# An antibody against a Bacillota HD domain protein

A glutamate on one of the helices of an HD domain-containing protein from Bacillota marks the site studied here, where an antibody Fv meets a surface of helices and loops. Every structure and outcome below is computed, and none comes from a binding experiment.

Target sequence: MNRVTQLQIELLKIIDAQDATIRRDETLDWERLHMASSARVAWLLALQRGVDPELAAAAAAVHDYGRIVTGKQPDHAEAGYLPVQEFLKNTGLFTAEEIAVIALAVKNHSSKTVVGTPVEEIVKDADVIDCYQYGLPFDRPEKKDRYEAWLRETTHAGAPA

Starting antibody: VH: EVQLQQSGAELVRPGASVKLSCTASGFNITNYLIHWVKQRPEQGLEWIGRIVAHDGDAEYDPSFQGKATITADTSSNTAYLELSSLTSEDTAVYYCTRFDVNSAKYKEYWGQGTSVTVSS VL: DIQMTQSPASLSASVGETVTITCRASGNGVNNVAWYQQKQGKSPQLLVYNTDKLADGVPSRFSGSGSGTQYSLKINSLQPEDFGSYYCQHRFSSSDDTFGGGTKLEVK

Modelled complex:
């Protein structure tokens, strides 16, 4: 069982401990679905782009940690920065360097117009791809831009980069 | 090109303090941890500690607690190692390093080292 | 804290021989061990990361292996440029990066 699967099992325990009745935003079932599938999308993107696939998938799995533990969408990226570090430390699965990269990706994942680290960019794209594939509409043009860029990258409708 | 440029050699008296610098080029230290390593003459490598430049959080090997202070100045893209109450045991070469875990093809970057000599 | 006990402290060998250097971790859970080569007067050079992955440009005669508490660096068919000092380092989760005591590999 790889580190990402072990992390996701530990994250499911965190999700299961949340009180659904006080959540303002998103169901706990959405949190389970989105963390599972976005991690798989991130793994595949990392393979295509020469980025560490375990690190990218782990970052995607926990990217909404702030909303998972608070039940609130506003500022959820920032809200995850410190608590996700403690969660990752407690798993014993990641080095300090890896935790720093993951936490930065969590903090910044909502800033879809900004270019960050390679892992961070994968998390932003995986988030957009996963949401759209579940049938959620693009509510901002930068999300559509990321999705369309990904389609061009994977279908080679134009030339590959 | 990613580089870590360290400050020049130091000759210092026992009991004094010294502050060594490690200036990054080709990357922003805010996004990385900077590590410091000590090597006494003809001896092995000793990990001193590391700093998360983003929030200034530093961690030390227990044997360097109280001896070493690691800081970062993100505006100058520079990490620092300060050594206090110097003794002959502090005579060593000091390295700064950065790891890059983002890439599938792992990379490390080491500074050239700074020699510190504590003369009696 | 995980401590790395490296052995042997020194080793004499001839060109063409195969040698093995070992590190023992004081506790379980170390899965990220690095190996370094250092020539006199130079910075350490990474040979192996993540226990068994070769760094860029490192000859295939080097290999890393191990799990749990036991880790090894193997050098097949020693070349003249392989003599020098070798260090293991664990990169366990959280806060500790600790080096082994080193192995000086000398020509016989």
């Amino acid at each position: 069982m790889n580190r990402v699967t072990q992390l996701q099992i530990e994250l499911l325990k965190i999700i299961d401990a949340q009180d659904a009745t006080i959540r303002r935003d998103e169901t706990l079932d959405w949190e389970r679905l989105h963390m599972a599938s976005s991690a798989r999308v991130a793994w595949l993107l990392a393979l295509q782009r020469g980025v560490d696939p375990e690190l990218a998938a782990a970052a995607a799995a926990v990217h909404d940690y702030g909303r998972i533990v608070t039940g609130k969408q506003p500022d959820h990226a920032e809200a995850g920065y410190l608590p996700v570090q403690e969660f990752l430390k407690n798993t014993g699965l990641f080095t300090a360097e890896e935790i720093a990269v993951i936490a930065l990706a969590v903090k910044n994942h909502s800033s879809k117009t900004v270019v960050g680290t390679p892992v961070e960019e994968i998390v932003k794209d995986a988030d957009v791809i996963d949401c759209y594939q579940y049938g959620l509409p693009f509510d901002r043009p930068e999300k559509k831009d990321r999705y369309e860029a990904w389609l061009r990258e994977t279908t080679h409708a134009g030339a590959p980069a | 090109e990613v580089q870590l440029q360290q400050s020049g050699a130091e000759l210092v008296r026992p009991g004094a303090s010294v502050k060594l610098s490690c200036t990054a080029s080709g990357f922003n230290i805010t996004n990385y941890l900077i590590h410091w390593v000590k090597q006494r003459p003809e001896q092995g490598l000793e990990w001193i500690g590391r700093i998360v430049a983003h929030d200034g959080d530093a961690e030390y090997d227990p044997s360097f607690q109280g001896k070493a202070t690691i800081t970062a100045d993100t505006s100058s893209n520079t990490a620092y190692l300060e050594l206090s109450s110097l003794t002959s045991e502090d005579t060593a070469v000091y390295y700064c390093t950065r790891f890059d875990v983002n890439s599938a093809k792992y990379k490390e970057y080491w500074g050239q080292g700074t020699s510190v000599t504590v003369s009696s | 804290d995980i401590q790395m006990t490296q052995s042997p402290a020194s080793l004499s060998a001839s060109v063409g021989e195969t040698v093995t250097i070992t590190c023992r971790a004081s506790g379980n859970g170390v899965n990220n061990v690095a190996w370094y080569q250092q020539k006199q007067g130079k910075s350490p050079q990474l040979l192996v990361y993540n226990t068994d992955k070769l760094a860029d440009g490192v000859p295939s005669r080097f290999s890393g292996s191990g799990s749990g508490t036991q880790y090894s660096l193997k050098i097949n068919s020693l070349q003249p440029e392989d003599f020098g000092s070798y260090y293991c380092q664990h990169r366990f989760s959280s806060s500790d990066d600790t080096f082994g005591g080193g192995t000086k590999l000398e020509v016989k």

Numbering is sequential along each chain. That glutamate, target Glu97, initially hydrogen-bonds to heavy-chain His35 and lies against heavy-chain Leu33, Phe99 and Val101. Each candidate is compared with the parent sequence, meaning the best design up to that point.

## The rim of the site

What does heavy-chain N31D do? It is predicted to weaken binding greatly, and the model finds no reliable placement for the antibody. Asn31, in CDR1, only grazes target Leu104, so lost contacts explain little. The new negative charge may be unwelcome beside that nonpolar side chain.

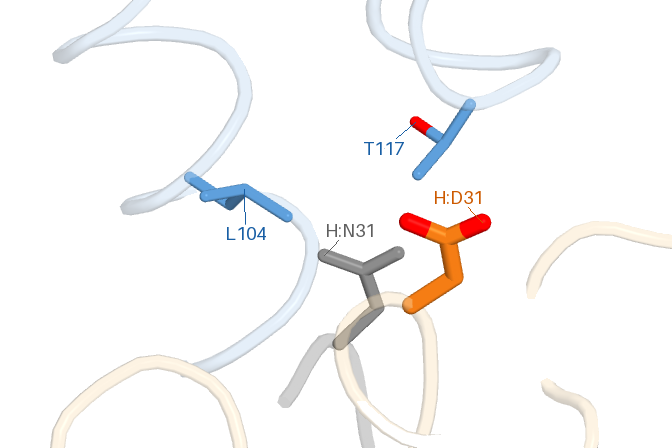
Heavy-chain N31D near target Leu104 and Thr117, with the old side chain gray, the new one orange and target residues blue. Dashes in these pictures mark polar contacts in a single prediction; the discussion ignores those that don't recur across predictions.

How does light-chain N32H fare? It is expected to help, and this candidate becomes the parent sequence. Asn32, in CDR1, just brushes target Thr95, whereas histidine rests against Phe94 and Thr95 and hydrogen-bonds to the backbone of Leu93. Its polar ring probably covers this loop better.

The heavy chain shifts too. Tyr106 gains hydrogen bonds to target Asp52 and Glu98, while Asn102 loses its backbone bond to Asp52 and its packing against Val119, and Ala104 leaves target Val51.

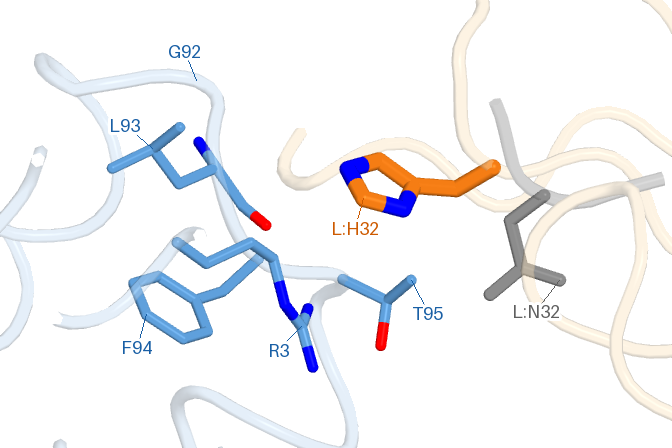
Light-chain N32H with target Gly92, Leu93, Phe94 and Thr95.

What about V30N, in the same light-chain loop? The predicted effect is strongly negative, leaving the binding pose uncertain. Val30 has no consistent contact with the target, so the contacts offer no explanation. Valine may help shape the loop.

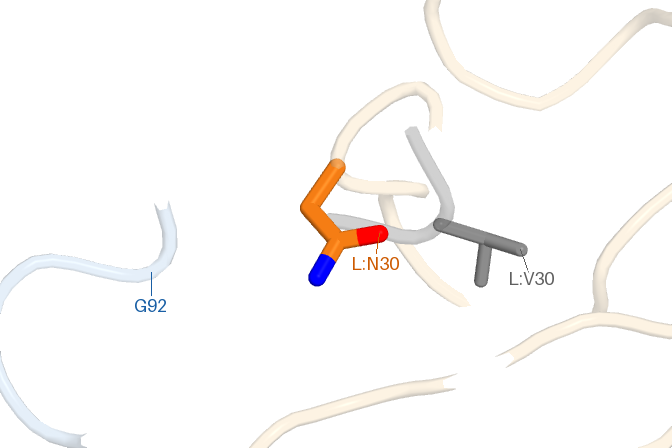
Light-chain V30N, laid onto the parent's pose, near target Gly92.

## The heavy-chain CDR3 loop

What follows from heavy-chain F99V and N102L together? The candidate is far less likely to bind, by the model, and has no dependable pose. In the parent, Phe99 lies against target Glu97, while Asn102 touches Pro118 and hydrogen-bonds to the backbone of Val119. Valine has less reach than phenylalanine, and leucine's side chain cannot hydrogen-bond. Either substitution could be responsible.

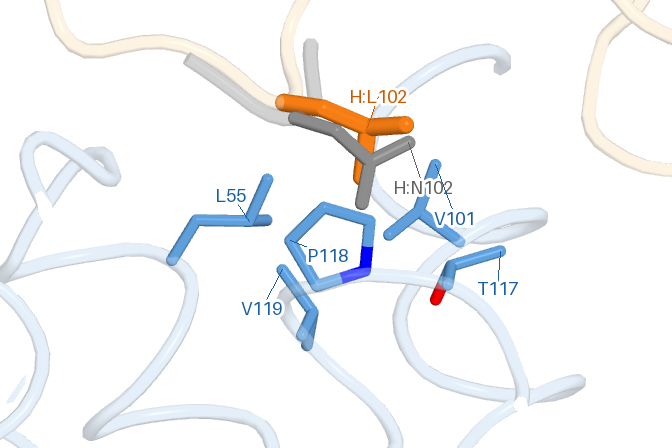
Heavy-chain N102L with target Val101, Thr117, Pro118 and Val119.

What is the effect of heavy-chain S103P? It is predicted to impair binding severely, with no convincing complex. Ser103 makes a backbone-to-backbone hydrogen bond with target Asp52. Proline lacks a backbone NH and restricts the chain's geometry, which could disrupt that pairing.

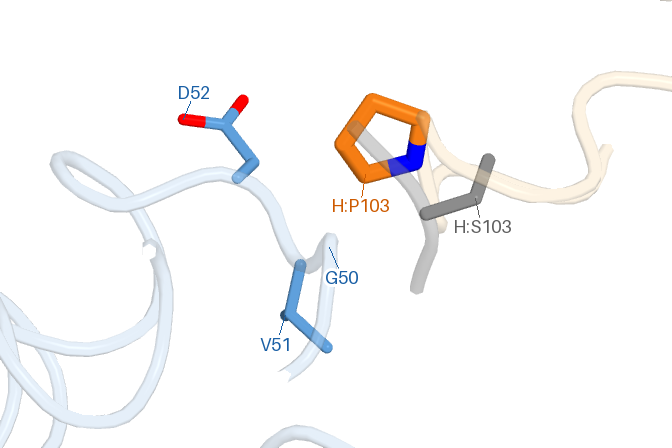
Heavy-chain S103P with target Gly50, Val51 and Asp52.

And heavy-chain N102E? This substitution is predicted to strengthen binding and is carried forward. Glutamate keeps asparagine's hydrogen bond to the target Val119 backbone, adds one to Thr117, and restores the backbone pairing with Asp52. It packs against target Val101 and Val119 in place of Pro118. A longer side chain ending in a strong hydrogen-bond acceptor seems to suit this spot.

Nearby, heavy-chain Ala104 regains target Val51, heavy-chain Tyr106 lets go of Asp52, and heavy-chain Val101 loses touch with target Val101.

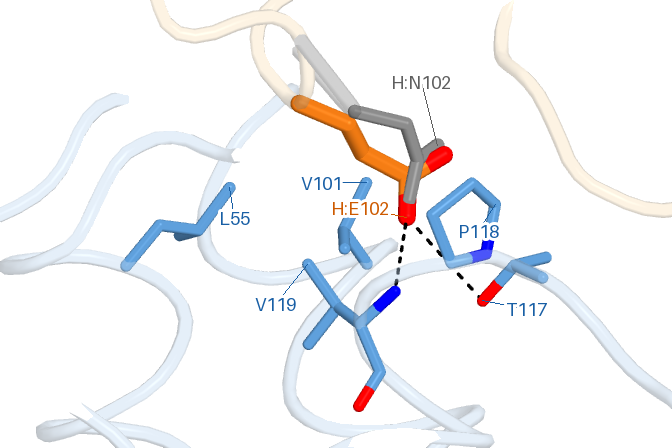
Heavy-chain N102E with target Val101, Thr117, Pro118 and Val119.

## The helix bearing Glu97

How do heavy-chain L33Y and F99L compare with the parent? Predicted binding is about the same, so neither is adopted. Tyr33, in CDR1, retains leucine's contacts with target Glu97 and Ala100 but not Ala96, and Leu99 meets Glu97 as phenylalanine did. Heavy-chain Glu102 trades its bond to target Thr117 for contact with Pro118. Both substituted positions remain bulky and largely nonpolar, which may suffice, though opposing effects could also cancel.

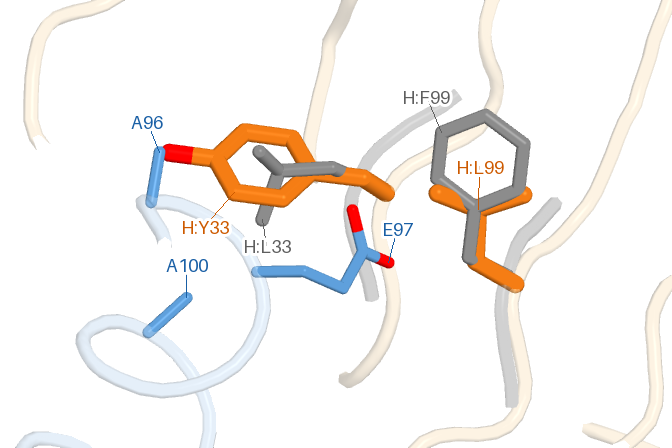
Heavy-chain L33Y and F99L with target Ala96, Glu97 and Ala100.

What does heavy-chain V101A do? It is expected to hurt. Valine fits against target Leu55, Glu97 and Glu98, whereas alanine only skims these and Asp52. Removing valine's methyl branches probably leaves a gap against the leucine and the nonpolar stems of the glutamates.

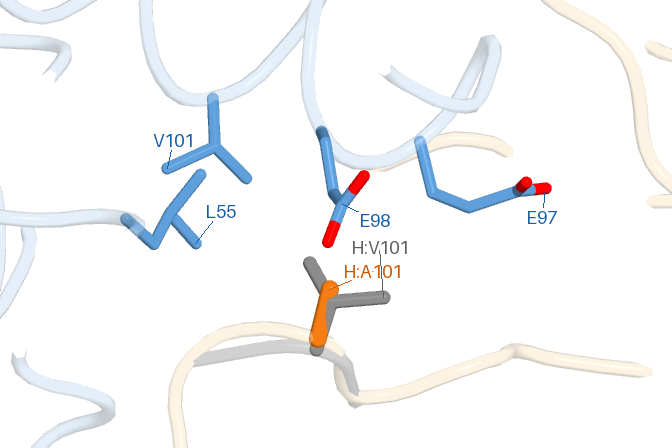
Heavy-chain V101A with target Leu55, Glu97 and Glu98.

## The flanking loops

What comes of pairing heavy-chain H54F with A104H? Binding is predicted to weaken sharply. His54, in CDR2, lies against target Tyr81, Leu104 and Lys107 and hydrogen-bonds to the lysine. Phenylalanine loses that bond and the Leu104 contact. At position 104 of the heavy chain, histidine preserves alanine's backbone bond to target Gly50 but touches Pro53 instead of Val51. The cost cannot be assigned to either substitution alone.

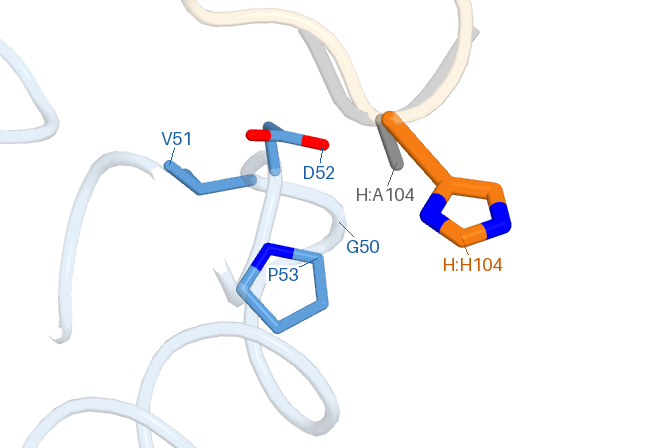
Heavy-chain A104H with target Gly50, Val51, Asp52 and Pro53.

How does light-chain F92I fare? The predicted effect is roughly neutral, and the parent sequence stands. Phe92, in CDR3, makes a backbone hydrogen bond with target Ala96, while isoleucine has no lasting target contact. That bond may contribute little, or a new contact between heavy-chain Glu102 and target Pro118 may offset its loss.

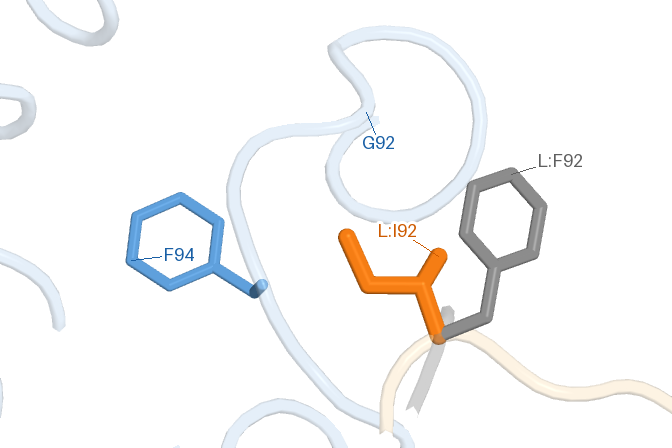
Light-chain F92I with target Gly92 and Phe94.

What about heavy-chain L33N with E102L? The pair is predicted to impair binding greatly, and no trustworthy pose emerges. Asparagine puts a polar group where Leu33 covers target Ala96, Glu97 and Ala100. Leucine cannot reproduce Glu102's side-chain bonds to target Thr117 and Val119. Leu102 has now appeared in two much poorer candidates, but always alongside another substitution.

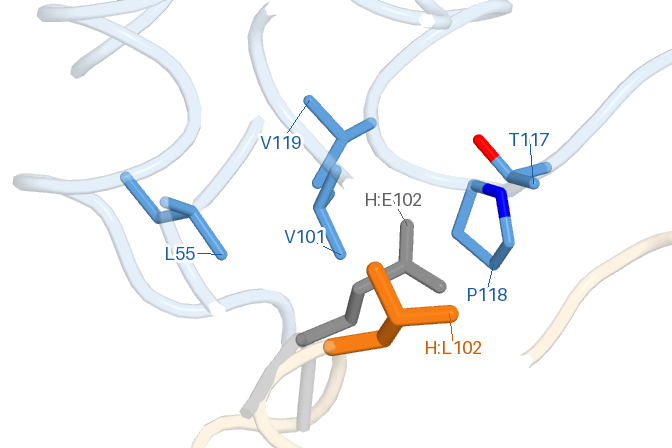
Heavy-chain E102L with target Val101, Thr117, Pro118 and Val119.

What happens with heavy-chain A104I and light-chain R91K? This candidate is more likely to bind, by the model, and becomes the parent sequence. Ile104 retains alanine's backbone bond to target Gly50 and its packing against Gly50 and Val51, and extends to Pro53. Lys91, in CDR3, only grazes target Thr95, as arginine did. Heavy-chain Glu102 gains contact with target Pro118, and heavy-chain His54 stops packing against Lys107. Fuller coverage of the nonpolar loop is a plausible cause, but neither substitution is tested alone.

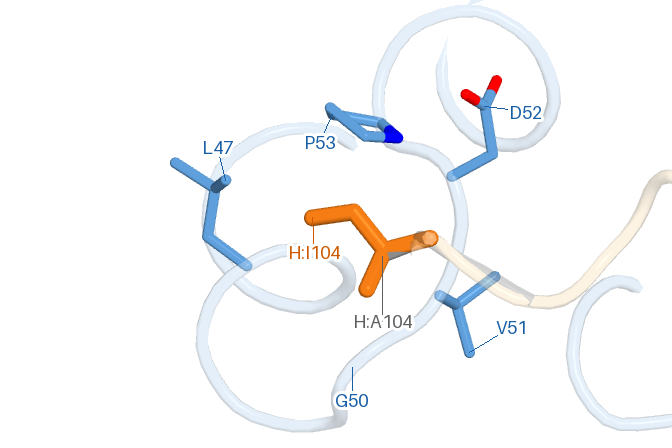
Heavy-chain A104I with target Leu47, Gly50, Val51 and Pro53.

## Across the heavy-chain face

What does heavy-chain E102Q change? The predicted effect is negative. Glutamine keeps glutamate's hydrogen bonds to target Asp52, Thr117 and Val119 and loses only the Pro118 contact, so the contacts explain little. Since glutamate is favored over both asparagine and glutamine, its charged carboxylate may matter beyond its length.

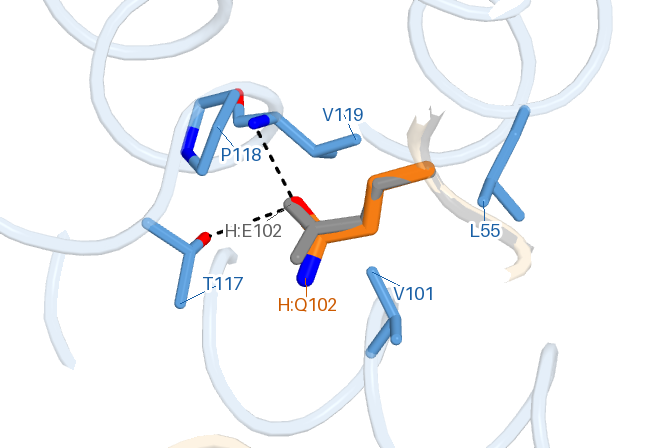
Heavy-chain E102Q with target Thr117, Pro118 and Val119.

How do heavy-chain D55V and S103H fare? Together they are expected to hurt. Asp55, in CDR2, hydrogen-bonds to target Tyr81, which valine can only lean against. Ser103 by now just brushes target Gly50 and Asp52, and histidine adds only a glancing touch on Val51. Light-chain Ser93 gains contact with target Lys89. The lost tyrosine bond could explain the result, though histidine may contribute.

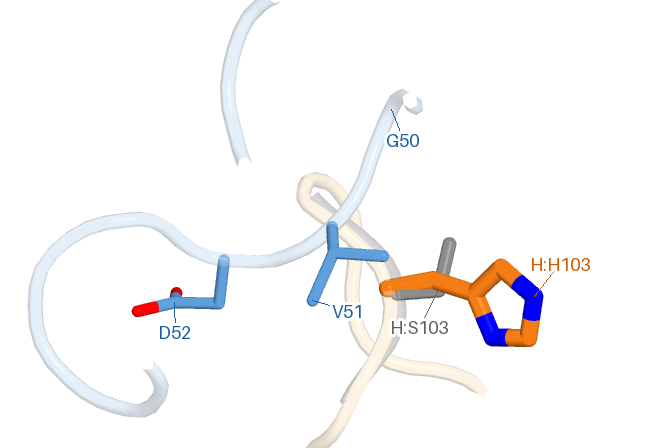
Heavy-chain S103H with target Gly50, Val51 and Asp52.

What follows from heavy-chain V101R and light-chain K91N? They are predicted to weaken binding drastically, leaving the antibody without a clear position. Arginine might seem to complement target Glu97 and Glu98, but it may be too long for the space valine fills between them and Leu55. Lys91 makes only faint contact with target Thr95, yet its replacement could share the blame.

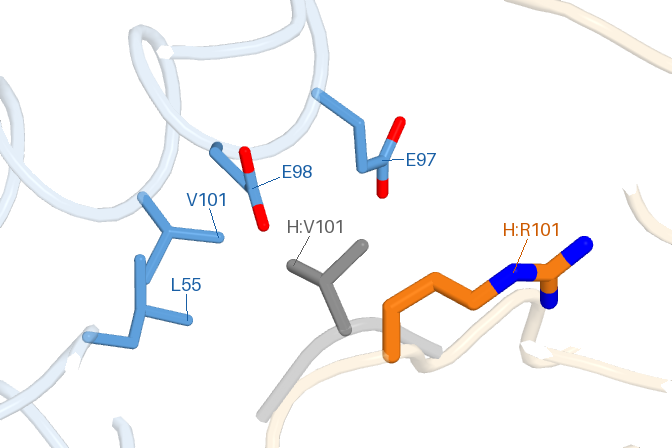
Heavy-chain V101R with target Leu55, Glu97 and Glu98.

And heavy-chain L33K with H54S? The candidate is much less likely to bind, by the model, and its pose is unresolved. Lysine brings a charge to where Leu33 packs against target Glu97 and Ala100. Serine is probably too short to replace His54, which now hydrogen-bonds to target Tyr81 and lies against it and Leu104. Their separate effects are unknown.

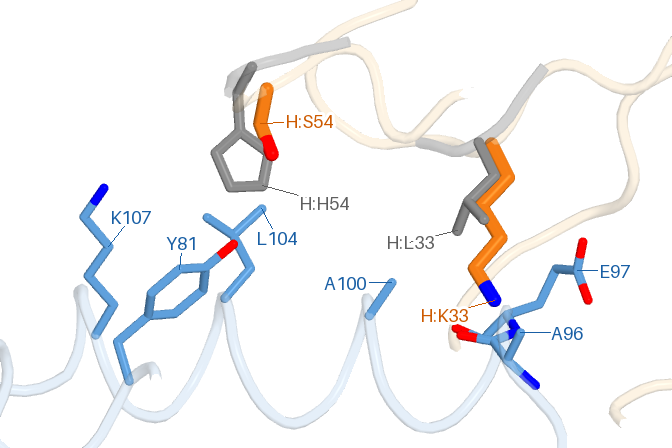
Heavy-chain L33K and H54S, laid onto the parent's pose, with target Tyr81, Glu97, Ala100 and Leu104.

## The complete interface

The best design carries heavy-chain N102E and A104I with light-chain N32H and R91K. It is predicted to bind far better than the starting antibody, and its interface is modelled with confidence.

Final antibody: VH: EVQLQQSGAELVRPGASVKLSCTASGFNITNYLIHWVKQRPEQGLEWIGRIVAHDGDAEYDPSFQGKATITADTSSNTAYLELSSLTSEDTAVYYCTRFDVESIKYKEYWGQGTSVTVSS VL: DIQMTQSPASLSASVGETVTITCRASGNGVNHVAWYQQKQGKSPQLLVYNTDKLADGVPSRFSGSGSGTQYSLKINSLQPEDFGSYYCQHKFSSSDDTFGGGTKLEVK

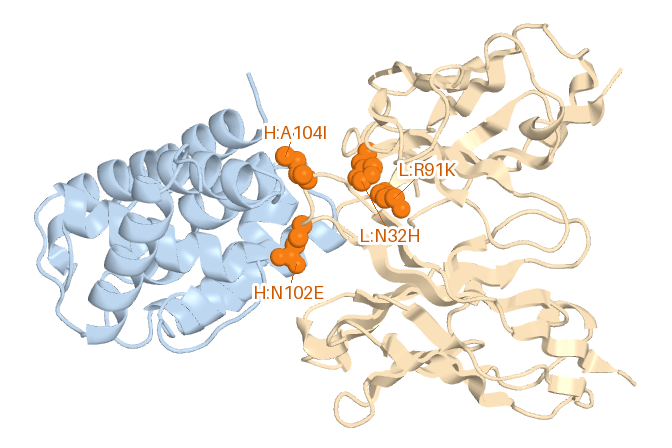
The whole final complex, with the target pale blue, the antibody pale orange and side chains that differ from the start as orange spheres.

The predictions favor surrounding target Glu97 with a hydrogen bond from heavy-chain His35 and largely nonpolar side chains at heavy-chain positions 33, 99 and 101. Leucine with phenylalanine, or tyrosine with leucine, serves at 33 and 99, and valine is preferred to alanine at 101.

Further along heavy-chain CDR3, they favor glutamate at 102, reaching target Thr117 and Val119, and probably isoleucine at 104, covering Val51 and Pro53. The loop's backbone should stay free to pair with target Gly50 and Asp52. At the edges, light-chain His32 suits the Thr95 loop, and heavy-chain His54 and Asp55 supply polar partners for target Tyr81.

The clearest substitutions to avoid, on these predictions, are heavy-chain Asp31, Ala101, Gln102 and Pro103, and light-chain Asn30. Positive charges at heavy-chain 33 or 101 and leucine at 102 also look unfavorable, although each appears only in combination with another substitution.